# Nanobody variants against a FeoA-like protein

The target is a ferrous iron transporter FeoA-like domain-containing protein from Chloroflexota.

Target sequence: MIPVAVMNLSMAASGEKVRMVSIQGGHELRKRLADLGLNIGEEVYVIQVACDGPMLLGVKDSRLAIGRGMAHKIMVEPA

Starting nanobody (VHH), numbered sequentially rather than by an antibody scheme: EVKLVESGGGLVQPGGSLRLSCAASGFTFSSYLMGWYRQTPGKQRDLVAQILSGSNIKYGDSVKGRFTISRDNTKNTVYLQMNSLKPEDTAVYYCARIDVTSSTLRPYWGQGTQVTVSS

Computed backbone of the complex, before any changes:
Amino acid sequence: MIPVAVMNLSMAASGEKVRMVSIQGGHELRKRLADLGLNIGEEVYVIQVACDGPMLLGVKDSRLAIGRGMAHKIMVEPA
Amino acid sequence: EVKLVESGGGLVQPGGSLRLSCAASGFTFSSYLMGWYRQTPGKQRDLVAQILSGSNIKYGDSVKGRFTISRDNTKNTVYLQMNSLKPEDTAVYYCARIDVTSSTLRPYWGQGTQVTVSS
């Protein structure tokens, strides 16, 4: 069994590379996030974490700001 | 302050073209999903097109092949080129910064610009 530390994306620090494991939400939410490149199994780079603001992510060739509440619904593991 | 200012709307004959522009300020434009929505009387606002920085673009089914969204991150501007316009395209068009929130994608709207396609 491979040990994996799964956490909310909201807990990741700037500079970390993580892999998406699951999304806590309905089918429509998962589809909309998938359209943005936020798919299960995809690697995501945490560019910036602000105390009171959105997280800035690197997703493939794009940067995307996401709200902290949304980041809480995305489960990740170290990549 | 987040500010979105649309321009380029107007009256056009069927088959015609219009180019909408949206000037954005008050936020880091290149880090946000941007889009165009439209609303006809009595209906909800519908996605026309969305663009993430780079090459990630999505269109509504009714406008594919006729409309083109683009953005210029050096000018903080998003564009919608509308070709082969039909009377069904008559609507108020809204520029949007589309926030990824805890429940869904949440647009922050501009004031809108009227597009009327009529003979």
């Amino acid at each position: 069994m491979i040990p994996v530390a799964v956490m909310n994306l909201s807990m990741a620090a700037s500079g970390e590379k993580v892999r998406m494991v699951s999304i806590q939400g309905g089918h429509e939410l998962r589809k909309r996030l998938a359209d943005l490149g936020l798919n299960i199994g995809e690697e995501v780079y945490v560019i910036q974490v602000a105390c009171d603001g959105p997280m800035l992510l690197g997703v493939k060739d794009s940067r995307l700001a996401i709200g902290r509440g949304m980041a809480h619904k995305i489960m990740v593991e170290p990549a | 302050e987040v500010k979105l200012v649309e321009s380029g709307g107007g009256l056009v004959q069927p088959g015609g073209s219009l180019r909408l522009s949206c000037a954005a300020s008050g936020f880091t434009f290149s880090s946000y999903l941007m889009g165009w929505y439209r609303q006809t009387p009595g209906k909800q606002r519908d996605l026309v097109a969305q663009i993430l920085s780079g090459s990630n673009i999505k269109y509504g089914d009714s406008v594919k092949g006729r409309f083109t969204i683009s953005r210029d991150n050096t000018k903080n501007t998003v564009y919608l080129q509308m070709n082969s316009l039909k009377p069904e395209d008559t609507a108020v068009y809204y520029c949007a910064r589309i926030d990824v929130t805890s429940s869904t994608l949440r647009p922050y709207w501009g004031q809108g610009t009227q597009v009327t396609v009529s003979s």

All structures, and all judgments of how a mutation affects binding, are computed rather than measured.

## L33S

Binder L33, in CDR1, rests against target L36. The predicted outcome of L33S for target engagement is a loss. The variant cannot be placed reliably on the target. Serine is probably too short and polar to replace the hydrophobic contact between the two leucines.

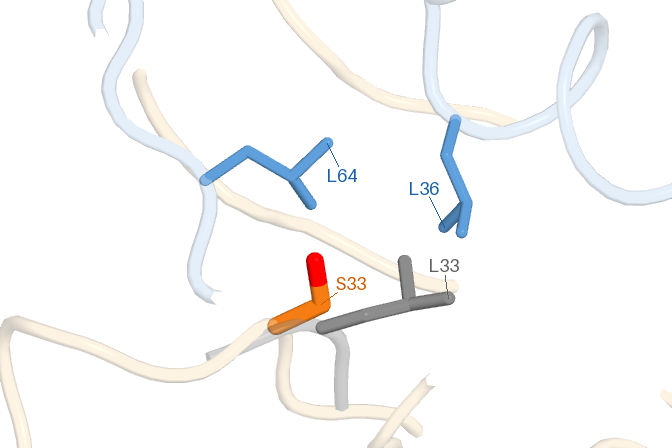
L33S beside target L36 and L64, with the old side chain gray, the new one orange and target residues blue. Here and below, any dashes link polar atoms that lie close in one sampled model; some don't hold up in repeat predictions, and the text doesn't count them.

## K58Y

Binder K58, in CDR2, lies against target D35 and forms a salt bridge with it, while also sitting near the like-charged target K31. The K58Y form is predicted to grip the target less tightly. No dependable binding geometry emerges. Tyrosine cannot form the salt bridge, which likely costs more than any relief of repulsion repays.

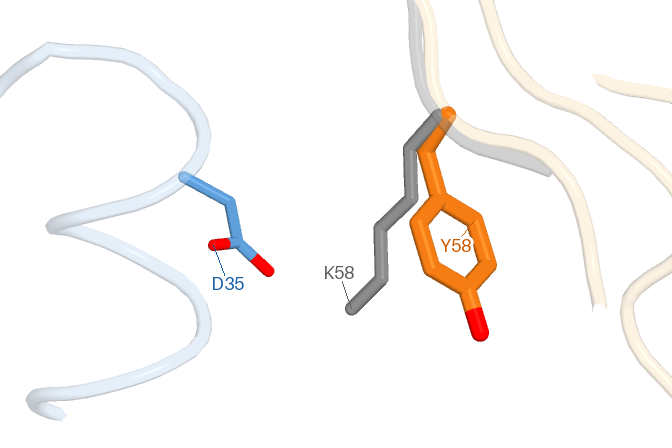
K58Y overlaid on the parent's pose, with target D35.

## S53L

Binder S53, in CDR2, makes light contact with target S62. The expected effect of S53L on affinity is detrimental. The variant's position on the target is uncertain, but a branched hydrophobic side chain may crowd a site suited to a small polar one.

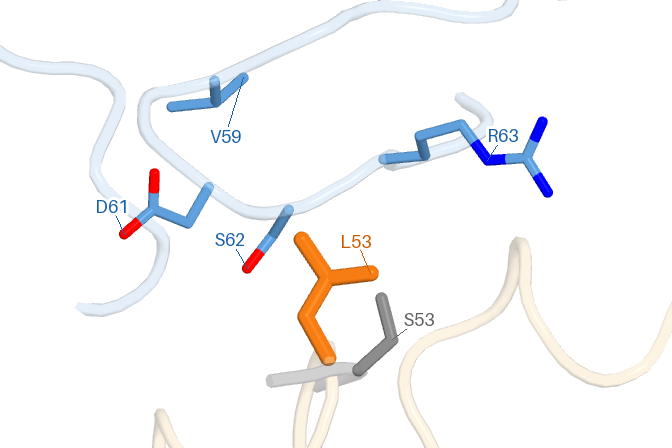
S53L overlaid on the parent's pose, with target V59, D61, S62 and R63.

## S102Q

Binder S102, in CDR3, sits against target G69 and hydrogen-bonds through its backbone to target K73. Predicted binding after S102Q is reduced, and the starting design remains the parent. The model settles on no clear complex. A helical glycine allows a close approach, which the longer glutamine may obstruct.

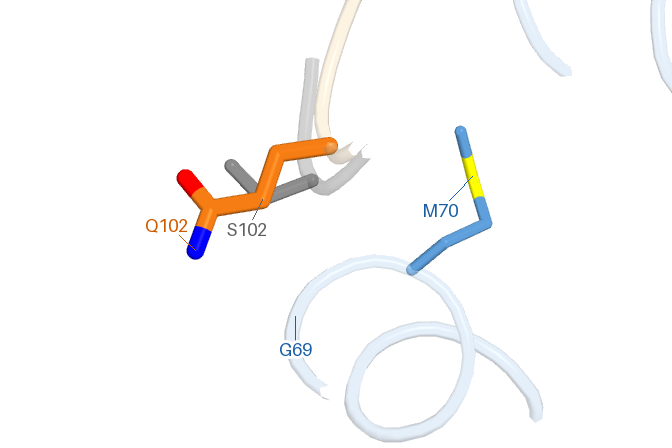
S102Q with target G69 and M70.

## S31N

Binder S31, in CDR1, shares a backbone-to-backbone hydrogen bond with target A65. The computed outcome of S31N is an improvement in binding, and this variant becomes the parent. N31 keeps that bond, packs against target L56 and hydrogen-bonds to target R63, while binder V100 gains contact with target L64. Asparagine's extra reach and polar amide plausibly add side-chain recognition to the existing backbone pairing.

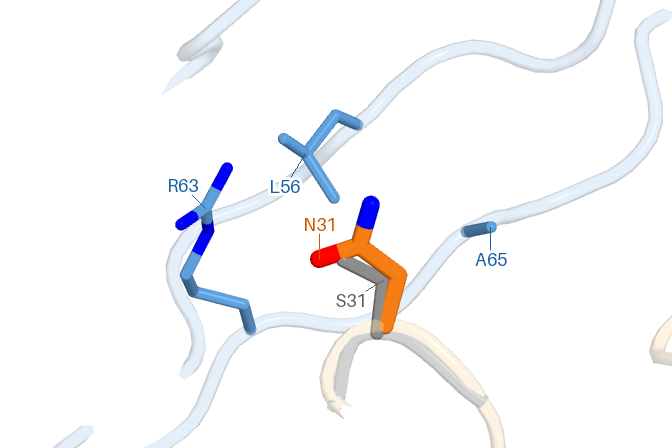
S31N with target L56, R63 and A65.

## S55G

Binder S55, in CDR2, hydrogen-bonds to D61 in a target loop. The S55G form is predicted to grip about as tightly as the parent and is not retained. G55 only grazes target S62. Binder L52 gains contact with target L36, binder S53 trades its hydrogen bond with target S62 for one with the target R63 backbone, and the binder G54 backbone bonds to target S62. Meanwhile, binder N56 loses its bond to the target L36 backbone, and binder L105 stops packing against target R32. Gains and losses appear to cancel.

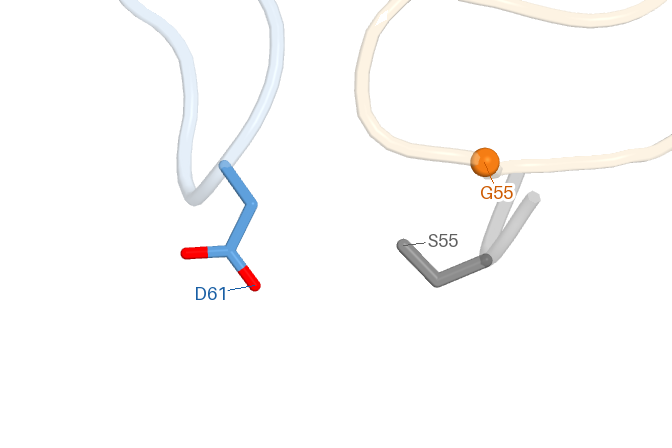
S55G with target D61.

## T104G

Binder T104, in CDR3, hydrogen-bonds to R32 on a target helix. The expected effect of T104G on affinity is strongly beneficial, and the mutation is carried forward. G104 just brushes target L29. Binder S102 now packs against target K73, although binder V100 loses contact with target M70 and binder K58 lies near the like-charged target R32. These contacts do not readily explain so large a gain; glycine may relieve crowding or backbone strain in the loop.

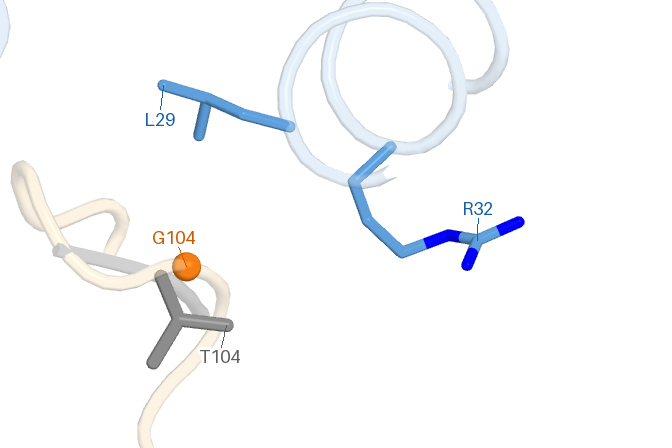
T104G with target L29 and R32.

## S55G

In the parent carrying S31N and T104G, binder S55 has no persistent target contact. Predicted binding after S55G is improved, and this variant becomes the parent. G55 again skims target S62, and CDR2 gains and loses the same contacts as before. This time there is no steady bond to target D61 to give up, and binder L105 stays against target R32, which may explain why the same mutation now pays off.

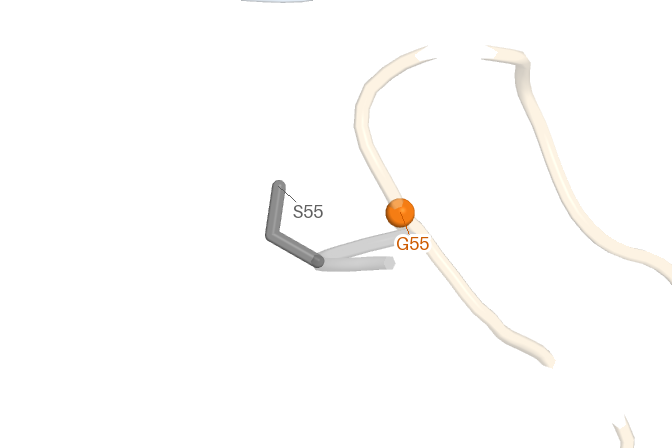
S55G, with no target residue near enough to be drawn.

## L33R

Binder L33 still contacts target L36. The predicted outcome of L33R is a large loss of binding. No trustworthy arrangement of the complex is found. Together with L33S, this suggests that the site needs a hydrophobic side chain, and arginine may also be repelled by nearby target R32.

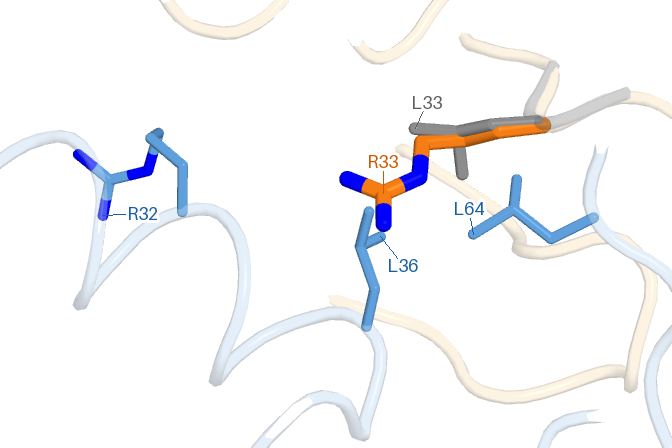
L33R overlaid on the parent's pose, with target R32, L36 and L64.

## S30W

Binder S30, in CDR1, makes only marginal contact with target R63. The S30W form is expected to hold the target about as tightly, so the parent is kept. W30 does lie against target R63, but this contact is probably too peripheral to add much.

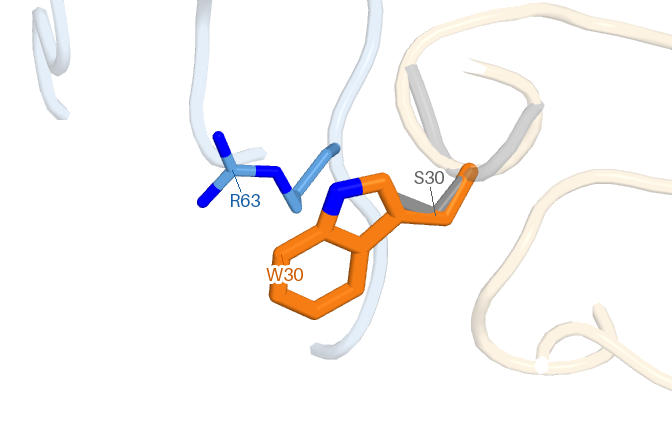
S30W with target R63.

## S53Y

Binder S53 now hydrogen-bonds to the backbone of target R63. The modelled effect of S53Y on affinity is severely detrimental. Y53 leans on target R63 but loses the hydrogen bond. As with leucine, bulk seems a poor substitute for a short polar side chain that lets CDR2 approach the target strand.

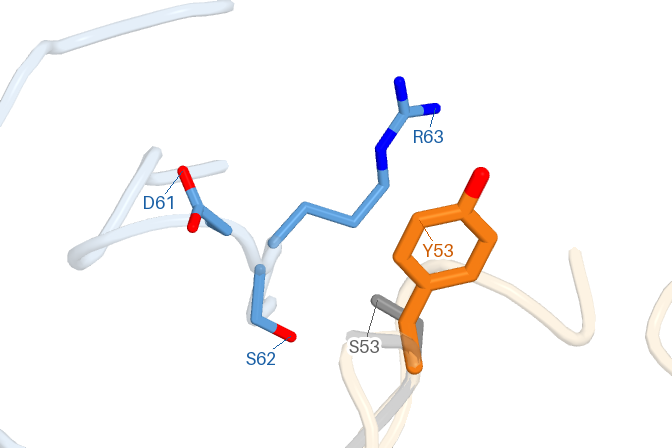
S53Y with target D61, S62 and R63.

## N31R

Binder N31 touches target L56 and hydrogen-bonds to target R63 and A65. Predicted binding after N31R is sharply reduced. R31 keeps the contacts with target L56 and A65, but bonds to target Q48 instead of R63. The new bond apparently does not compensate, and a positive charge beside target R63 may add a penalty.

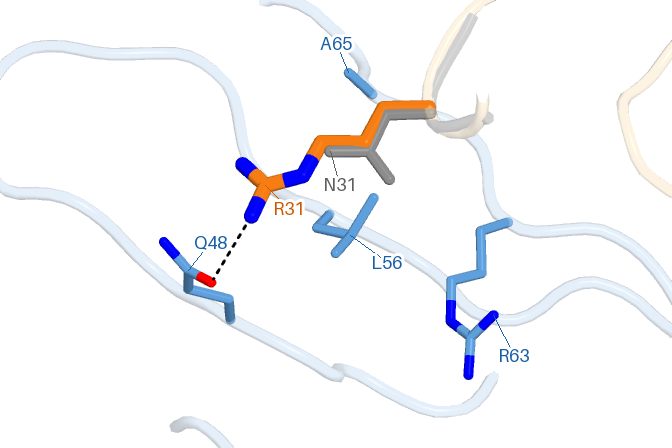
N31R with target Q48, L56, R63 and A65.

## L105V

Binder L105, in CDR3, packs against target R32. The computed outcome of L105V is a major loss of binding. V105 scarcely reaches target R32, and binder V100 loses contact with target L64. Although still hydrophobic, valine is shorter and branches nearer the backbone, so it may both leave a gap and shift the loop.

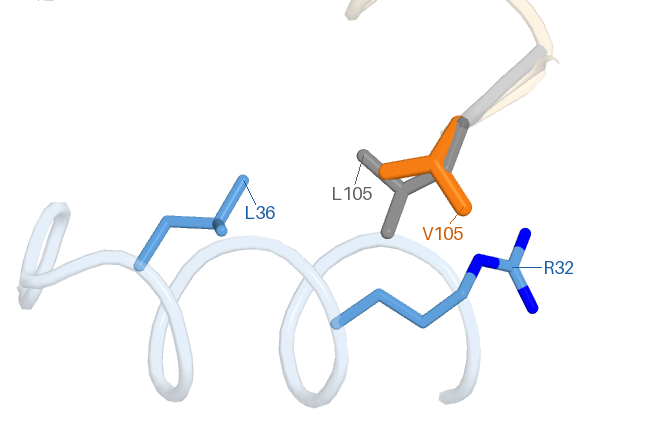
L105V with target R32 and L36.

## N31G

Binder N31 engages target L56 and R63 in addition to its backbone pairing with target A65. The N31G form is predicted to grip far less tightly. Its docking is unresolved. Removing the side chain presumably forfeits both side-chain contacts, and the added flexibility may loosen the pairing.

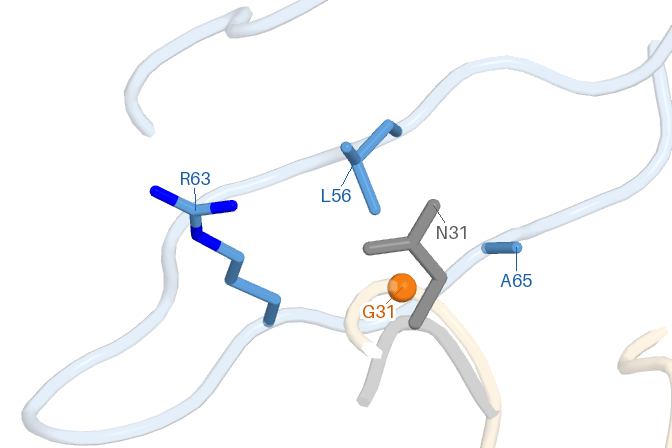
N31G with target L56, R63 and A65.

## L52Y

Binder L52, in CDR2, nestles between L36 on a target helix and S62 and L64 on a target strand. The expected effect of L52Y on affinity is highly detrimental. The model yields no reliable bound structure. A rigid ring with a polar tip is probably too large for this mostly hydrophobic space.

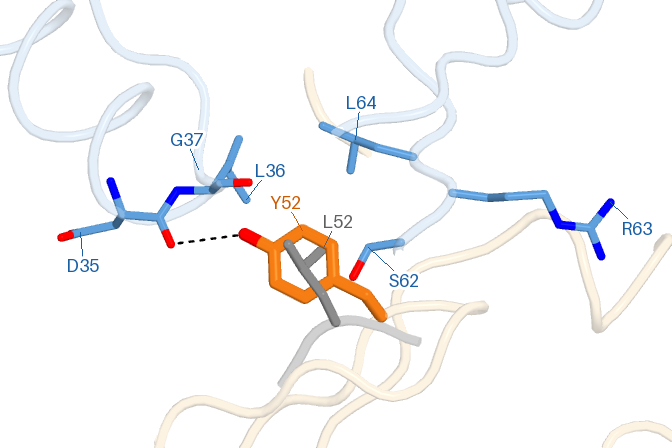
L52Y overlaid on the parent's pose, with target residues including L36, S62 and L64.

## S53N

Binder S53 supplies a hydrogen bond to the target R63 backbone. Predicted binding after S53N is greatly reduced. N53 instead bonds through its backbone to target S62, and binder N56 gains a bond to the target D35 backbone, but binder N31 loses its bond to target R63. All three replacements tried here are larger than serine, suggesting that polarity is insufficient without small size.

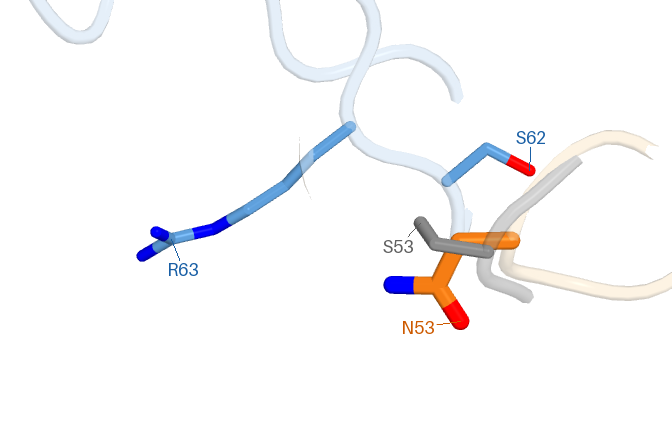
S53N with target S62 and R63.

## Q50D

Binder Q50, in CDR2, lightly touches target D35 and L36. The predicted outcome of Q50D is a large loss of binding, and the parent stands. D50 forms a salt bridge with target R32, which does not explain the decline. The cost of stripping water from a carboxylate near target L36, or repulsion from target D35, may outweigh the new ion pair.

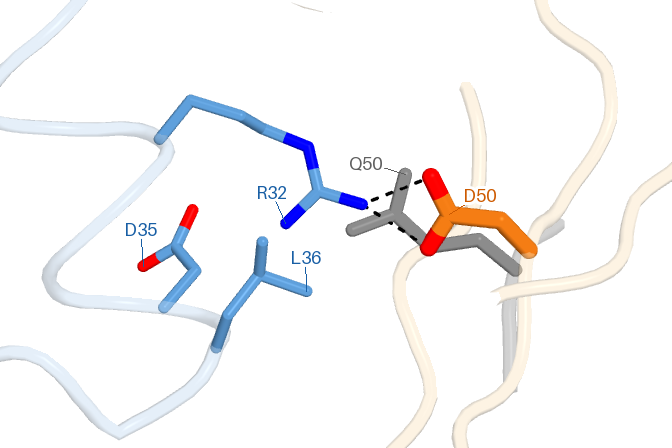
Q50D with target R32, D35 and L36.

## The final design and the target's preferences

The best design combines S31N, S55G and T104G, and is predicted to bind far better than the start, with a confidently modelled interface.

Final sequence: EVKLVESGGGLVQPGGSLRLSCAASGFTFSNYLMGWYRQTPGKQRDLVAQILSGGNIKYGDSVKGRFTISRDNTKNTVYLQMNSLKPEDTAVYYCARIDVTSSGLRPYWGQGTQVTVSS

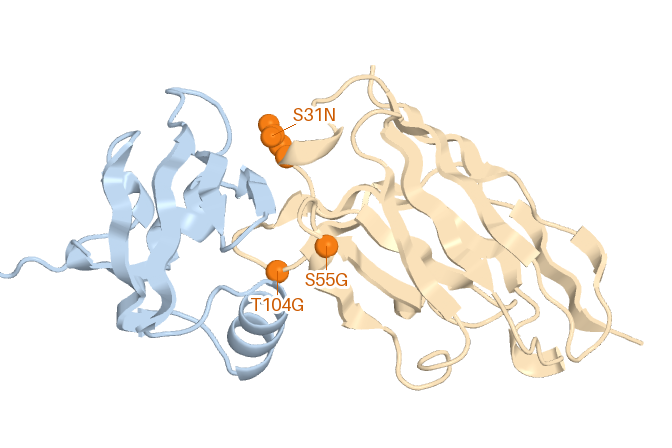
The final complex, with the target pale blue, the binder pale orange and side chains that differ from the start as orange spheres.

The predictions favor a binder that follows the target strand from S62 to I66 with short polar residues. Asparagine is the best residue tried at binder position 31, reaching target L56 and R63 while pairing with A65. Binder S53 and G54 add hydrogen bonds to target R63 and S62, and binder V100 covers target L64 and I66 while pairing with G67.

Leucine is favored at binder positions 33 and 52, around target L36, and at 105, against target R32. Binder K58 provides a positive partner for target D35, and the small binder S102 suits target G69 and K73. Glycine is preferred at binder position 104 and, once that is present, at 55.

The predictions argue against enlarging binder positions 52, 53 or 102, shortening 105, making 33 polar, replacing the charge at 58 with tyrosine, or placing arginine or glycine at 31. An added contact is no guarantee of tighter predicted binding: tryptophan at binder position 30 changes little, and aspartate at 50 is strongly disfavored despite its salt bridge.